The target is a phosphoribosyl-ATP diphosphatase from Bacteroidota.

Target sequence: MNKQIEHVRTFHEVYEVPMLNEPGMPSKDRQSLRLRLLSEELQEYKEACEKNDLIEVADSLVDLAYILFGTVLEHGLDKHFEAMFEEVQRSNLSKLDENGMPIKREDGKVLKGPNFFLPDLKGVLNEATV

Starting minibinder sequence: SESLEEKIERAIREAAAQIREIGREGRETGDESAAEANSFLVLWRFMKPVRRLLRDAGKSSALVPDAVRLLRARV

Modelled complex:
């Protein structure tokens, strides 16, 4: 279990922030709230970079992760999170060429190699977690 | 110049006023679900500067929950 998600769960329990028990979509008002929280933390990261302030960069990155994990919890995705991340990681590493080397575009974007496959998140969400 | 306690008190007053206004608007429009969500946004925005003020003054972040309790008492 992701320890950081468990810390955020404690915060949600203490402050009575809603969390779904199974994967799903919270209300539109909750979705709008989570979007605003994510957007504001991203803007704070941008501003910290503009000020060249490493402490504010660190603060904004931790807060962004905190809001991200809170959003995972509100969607009831917490028990699947590690498996989802590992499946995406497995897919990302499948972008490599046959020699295990990244293929990069001139802007630094990693291109798909011959063995690329899409992550199967639907399969992950159908797995038993308890 | 404004002391640490004065800065935190001002932050509490400003956040409480915003949450009360959000609650009033929610009762007037009947959109209490949105009012609850927007009140949490104010709470989240409130905690960050309080955390920074405490850090900059060398105080424990364990005092943030105390500031939240004071805020909730005024809403």
């Amino acid at each position: 279990m992701n320890k950081q998600i468990e810390h955020v769960r404690t915060f949600h329990e203490v402050y009575e922030v809603p969390m779904l028990n199974e994967p799903g979509m919270p209300s539109k008002d909750r979705q709008s709230l989570r979007l605003r929280l994510l957007s504001e933390e991203l803007q704070e990261y941008k501003e910290a970079c503009e000020k060249n302030d490493l402490i504010e960069v660190a603060d904004s990155l931790v807060d962004l992760a905190y809001i991200l994990f809170g959003t995972v919890l509100e969607h009831g995705l917490d028990k699947h999170f590690e498996a989802m991340f590992e499946e995406v990681q497995r897919s990302n590493l499948s972008k490599l060429d046959e020699n295990g080397m990244p293929i990069k575009r001139e802007d630094g974007k990693v291109l798909k190699g011959p063995n690329f496959f899409l992550p199967d998140l639907k399969g992950v969400l159908n797995e038993a977690t308890v | 110049s404004e002391s640490l306690e004065e800065k935190i008190e001002r932050a509490i007053r400003e956040a409480a006023a915003q949450i009360r206004e959000i609650g009033r608007e929610g009762r007037e429009t009947g959109d209490e679900s949105a009012a609850e969500a927007n009140s949490f946004l104010v709470l989240w925005r409130f905690m960050k500067p309080v955390r920074r003020l405490l850090r900059d003054a060398g105080k424990s972040s364990a005092l943030v929950p105390d500031a939240v309790r004071l805020l909730r008492a005024r809403v």

All structures and effects on binding described here come from computation rather than measurement.

Were the binder to take on R45Q, the predicted result would be a loss of binding. R45, on its second helix, forms a salt bridge with target E40, although it also lies near the like-charged R36. Glutamine offers E40 only a hydrogen bond, and binder K48 loses its salt bridge to target D63, suggesting that the charge is worth keeping. The starting design remains the template, the best sequence so far, on which each mutant is built and against which it is judged.

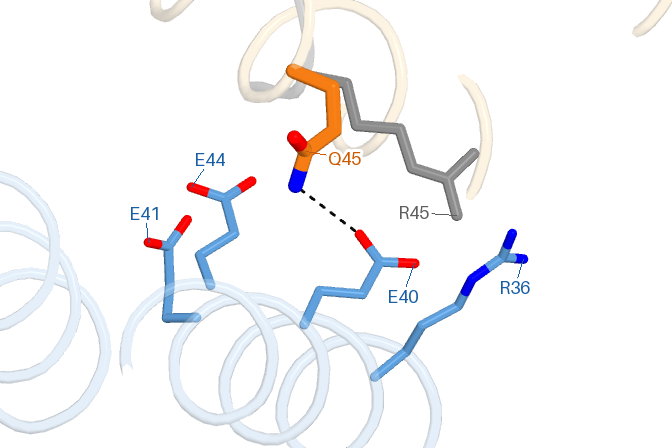
R45Q beside target R36, E40, E41 and E44, with the old side chain in gray, the new one in orange and target residues in blue. Each close-up shows one of several predicted models, with close polar atoms joined by dashes; the text follows the consensus of the predictions, so the two can differ.

On a first reading of the prediction, N38Q seems binding-neutral. The longer amide gives up this second-helix position's hydrogen bond to target R36, while binder R72 comes to rest against target Y15. Either the bond matters little or the new contact offsets it. The template keeps N38.

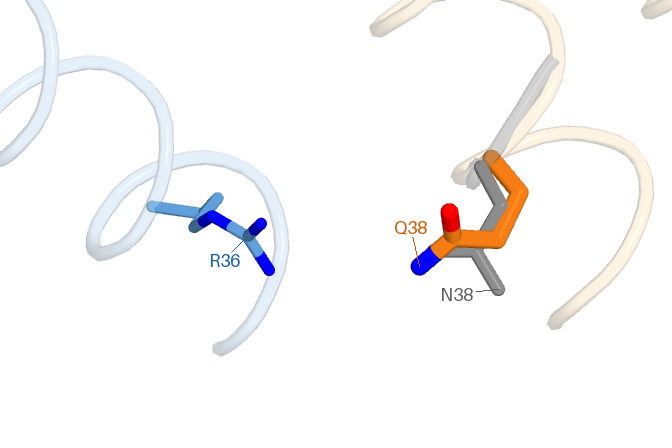
N38Q shown with target R36.

Once S33G and L43F are in the sequence, affinity is expected to be higher. Both lie in the second helix. Glycine drops the serine's hydrogen bond to target D29 and only grazes that residue, while phenylalanine reaches target F11 and Y15, where leucine made no lasting contact. Aromatic packing is a plausible source of the gain, but neither substitution is tested alone. The double mutant becomes the template.

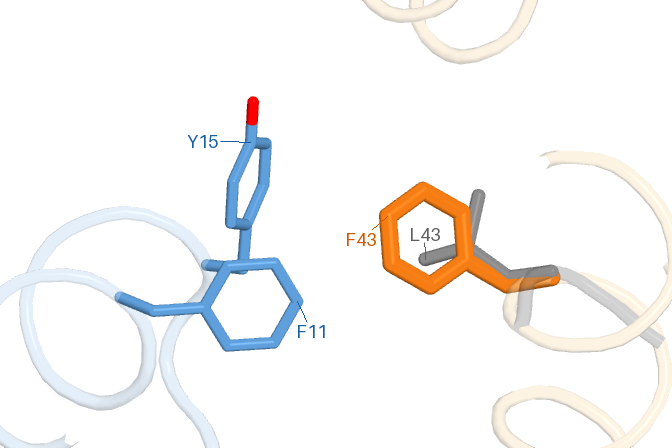
L43F shown with target F11 and Y15.

The P49A mutant shows improved binding in the prediction. Neither residue steadily touches the target, and the mutant even loses the contacts of binder L41 with target L33 and binder K48 with target D63. The contacts therefore do not explain the gain. Proline lacks the backbone NH needed for helical hydrogen bonding, so alanine may let the second helix form more regularly. P49A joins the template.

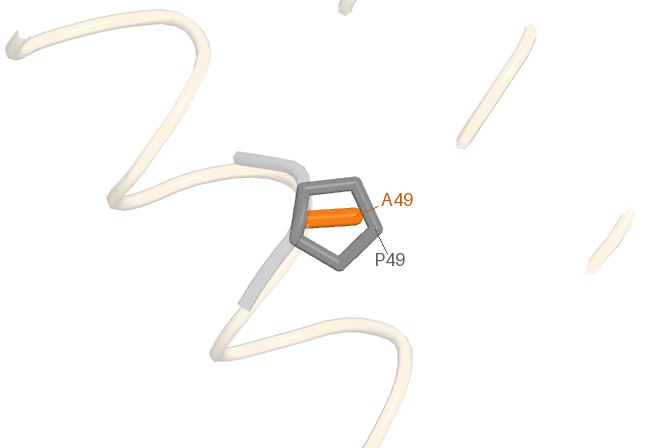
P49A, with no target residue near enough to be drawn.

Combining A37R with R45E is likely a large setback for binding. Arginine at binder position 37 preserves the alanine's packing against target D29 and L33 and adds a salt bridge to D29, though binder A34 loses its backbone hydrogen bond there. Glutamate at position 45 replaces the salt bridge to target E40 with a negative charge close to E40, E41 and E44. Repulsion would fit the earlier R45Q result, but the share of each substitution is unresolved. Neither is retained.

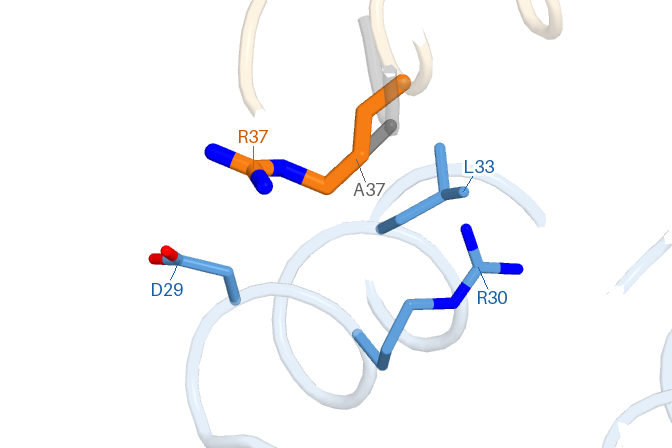
A37R shown with target D29, R30 and L33.

The substitution F40M is predicted to loosen the binder's hold. From the second helix, F40 lies against a hydrophobic patch formed by target F11, V17, L33 and L37. Methionine keeps V17 and L33 but loses F11 and L37, so a flexible, narrower chain appears to fill this space less well than the ring. F40 stays.

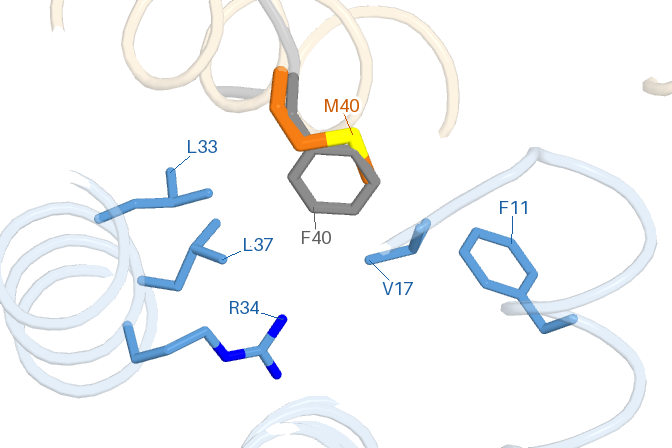
F40M among target F11, V17, L33, R34 and L37.

Were the binder to carry L41V, modelled binding would weaken. L41, next along the helix, rests on target R36 and L37, whereas the shorter valine reaches only R36. Binder A37 also slips away from target D29. Leucine's extra length seems necessary to cover the hydrophobic surface, and the template keeps it.

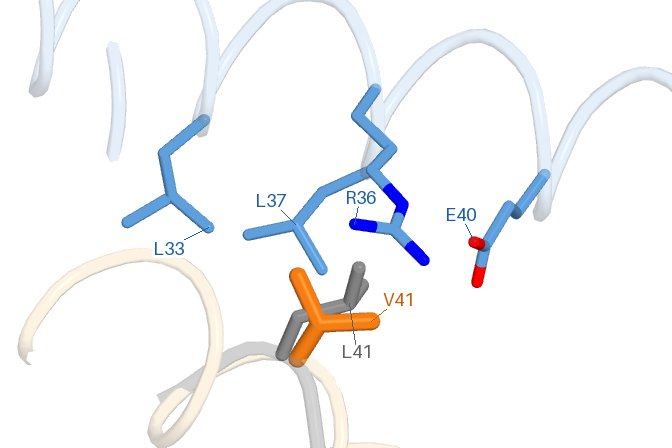
L41V shown with target L33, R36, L37 and E40.

The pairing of E32Y and K59R seems, by computation, to leave binding about where it was. Binder position 32 lies at the start of the second helix and position 59 in a loop. Neither engages the target consistently before or after substitution, which fits the lack of effect. The pair is not carried forward.

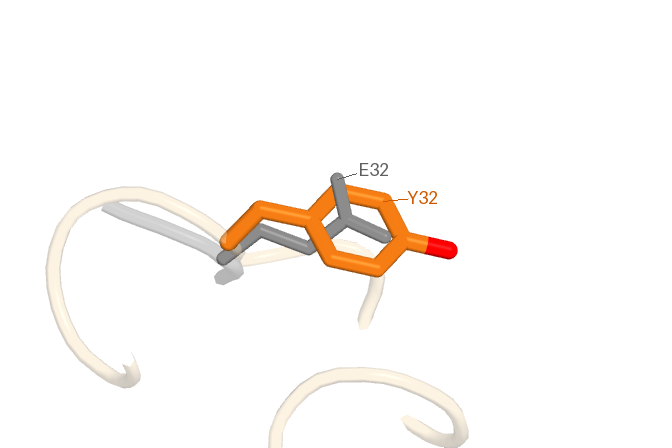
E32Y, with no target residue within drawing range.

With R45I in the sequence, predicted affinity is lower. Isoleucine cannot form the salt bridge to target E40 and finds no stable contact in its place, while binder R52 now sits near the like-charged target K51. Polar, acidic and hydrophobic replacements have all appeared in poorer mutants, which points to a need for positive charge at position 45. Arginine is retained.

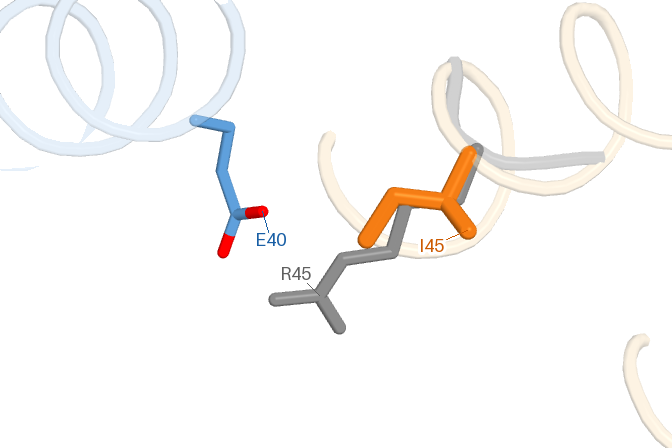
R45I shown with target E40.

The A34H mutant shows essentially unchanged binding in the model. This residue, early in the second helix, hydrogen-bonds to target D29 through its backbone, and histidine does the same. A main-chain interaction can survive a change of side chain, which probably explains the tolerance. The template keeps alanine.

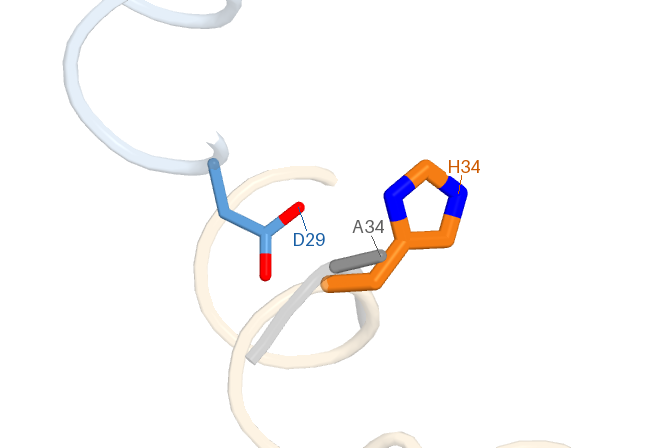
A34H shown with target D29.

V68R is likely a setback for binding. V68, on the binder's third helix, sits against target Y15. Arginine maintains that packing and adds a hydrogen bond to the tyrosine, while binder A37 loses contact with target D29. These changes do not clearly account for the decline, although confining a long, charged side chain may cost more than the bond returns. V68 stays.

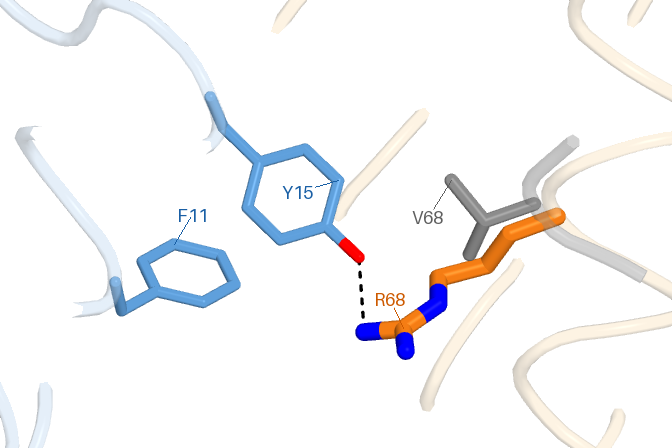
V68R shown with target F11 and Y15.

Introducing A34Y together with R51W gives a looser predicted hold on the target. Tyrosine preserves the backbone hydrogen bond to target D29, though binder A37 no longer packs there. Further along the second helix, tryptophan merely leans on target D59, where arginine formed salt bridges with D59 and D63. Given the tolerance of A34H, the lost charge is the likelier cause, but this mutant cannot separate the substitutions. Both are discarded.

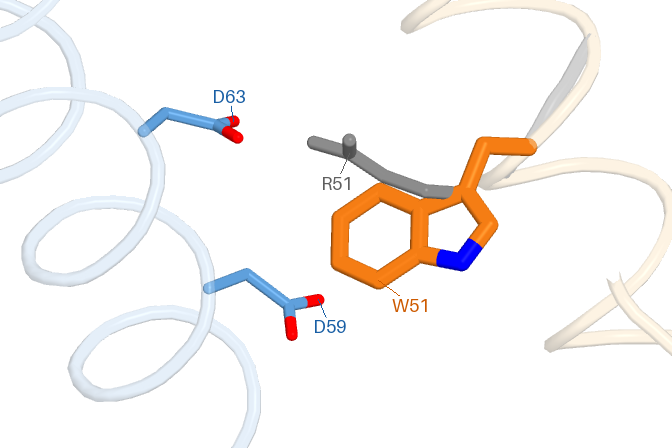
R51W shown with target D59 and D63.

If the binder took on D31P, the computed result would be weaker binding. D31, in the loop before the second helix, lies close to the like-charged target D29, and proline removes this apparent repulsion without making a contact of its own. The contacts thus offer no explanation. Proline may distort the loop or remove an aspartate that stabilizes the start of the helix. D31 remains.

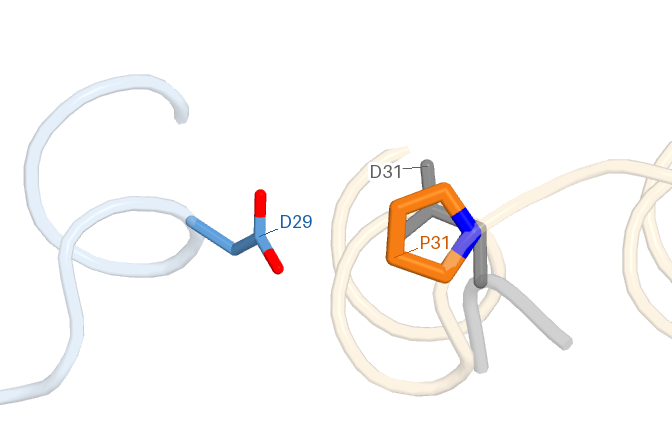
D31P shown with target D29.

R72K appears binding-neutral in the prediction. On the third helix, R72 only brushes target V14 and Y15, and lysine makes no persistent contact. So marginal an interaction presumably contributes little, and the template is left as it is.

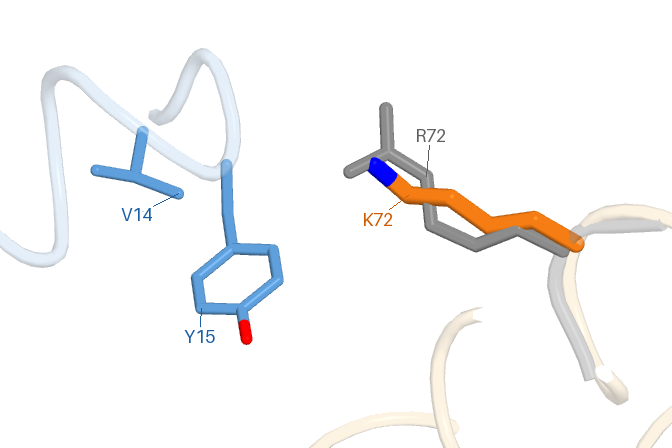
R72K shown with target V14 and Y15.

Once R51I is in place, affinity is expected to fall. Isoleucine forfeits the salt bridges to target D59 and D63 and gains nothing in return. This single substitution shows that losing R51 is enough to lower predicted binding, and it agrees with the R51W mutant in suggesting that these carboxylates need a cationic partner. R51 is kept.

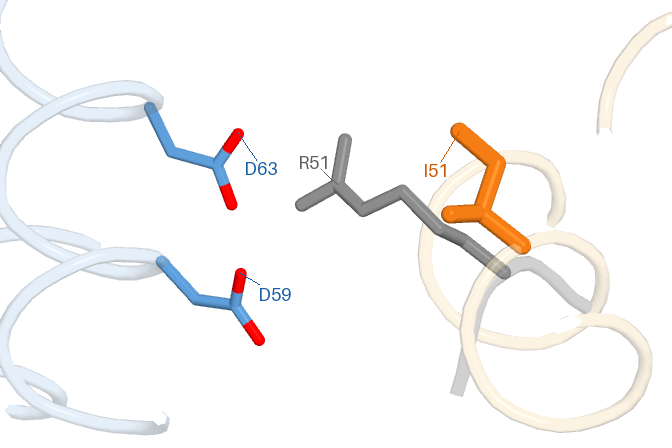
R51I shown with target D59 and D63.

The F40W mutant shows reduced binding in the model. Tryptophan keeps target V17 and reaches Y15, but gives up F11, L33 and L37. Since both the larger ring system and the slimmer methionine lose F11 and L37, the patch seems to select for shape as well as hydrophobicity. Phenylalanine stays in the template.

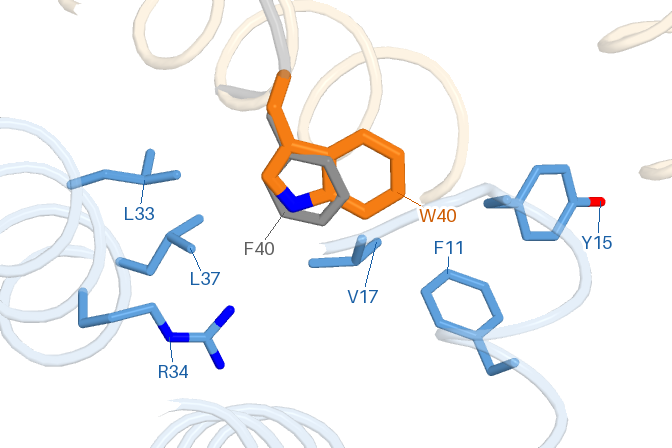
F40W among target F11, Y15, V17, L33, R34 and L37.

R52K is likely a wash for binding. In the template, R52 extends from the second helix to form salt bridges with target E44 and E56. Lysine holds only E56, while binder R72 settles against target Y15. Preserving the positive charge may be sufficient here, and the substitution is not adopted.

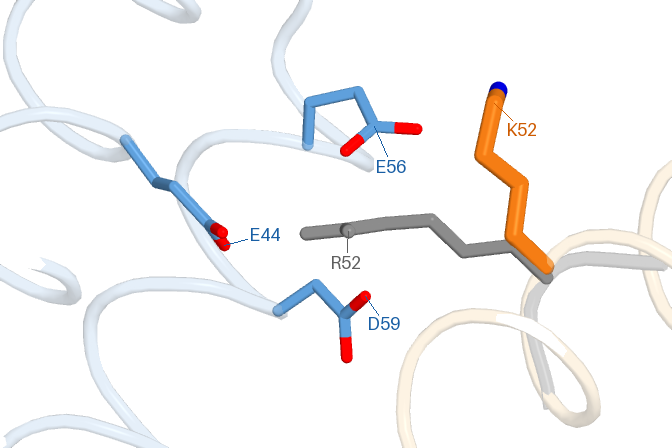
R52K shown with target E44, E56 and D59.

The best design overall carries S33G, L43F and P49A. It is predicted to bind far better than the starting design, and its interface is modelled with confidence.

Final sequence: SESLEEKIERAIREAAAQIREIGREGRETGDEGAAEANSFLVFWRFMKAVRRLLRDAGKSSALVPDAVRLLRARV

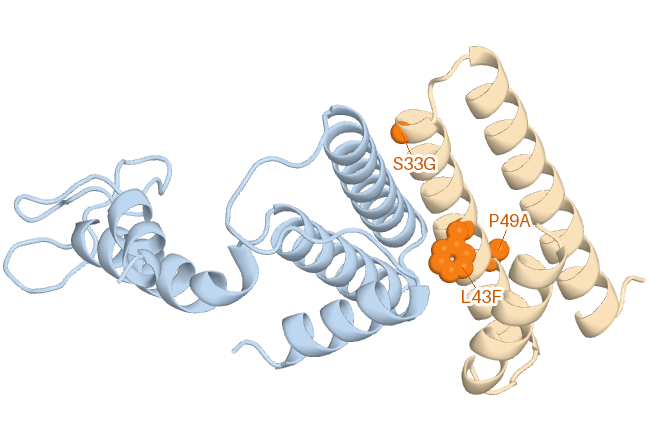
The final complex, with the target in pale blue, the binder in pale orange and side chains that differ from the start as orange spheres.

For this target, the predictions favor a helix that presents hydrophobic side chains along one stretch and positive charges along the next. Binder F40 suits the patch of target F11, V17, L33 and L37 better than methionine or tryptophan, and L41 reaches target L37 where valine cannot. Binder F43, introduced alongside G33, joins V68 against target Y15. Binder W44 packs against target F11, L37, D63, Y66 and I67 and hydrogen-bonds to E41, while binder M47 also covers F11, although neither position is tested by substitution.

The target's acidic surface favors cationic partners, with the clearest evidence for binder R45 opposite E40 and binder R51 opposite D59 and D63. The untested binder K48 pairs with target E41 and E44, and the untested R55 with E56 and D59, while binder position 52 accepts arginine or lysine. Within the helix, alanine is preferred to proline at position 49. The predictions argue against removing the positive charge at binder positions 45 and 51, placing a carboxylate opposite the target's glutamates, shortening L41 or replacing F40, and they disfavor arginine at binder position 68 and proline at 31.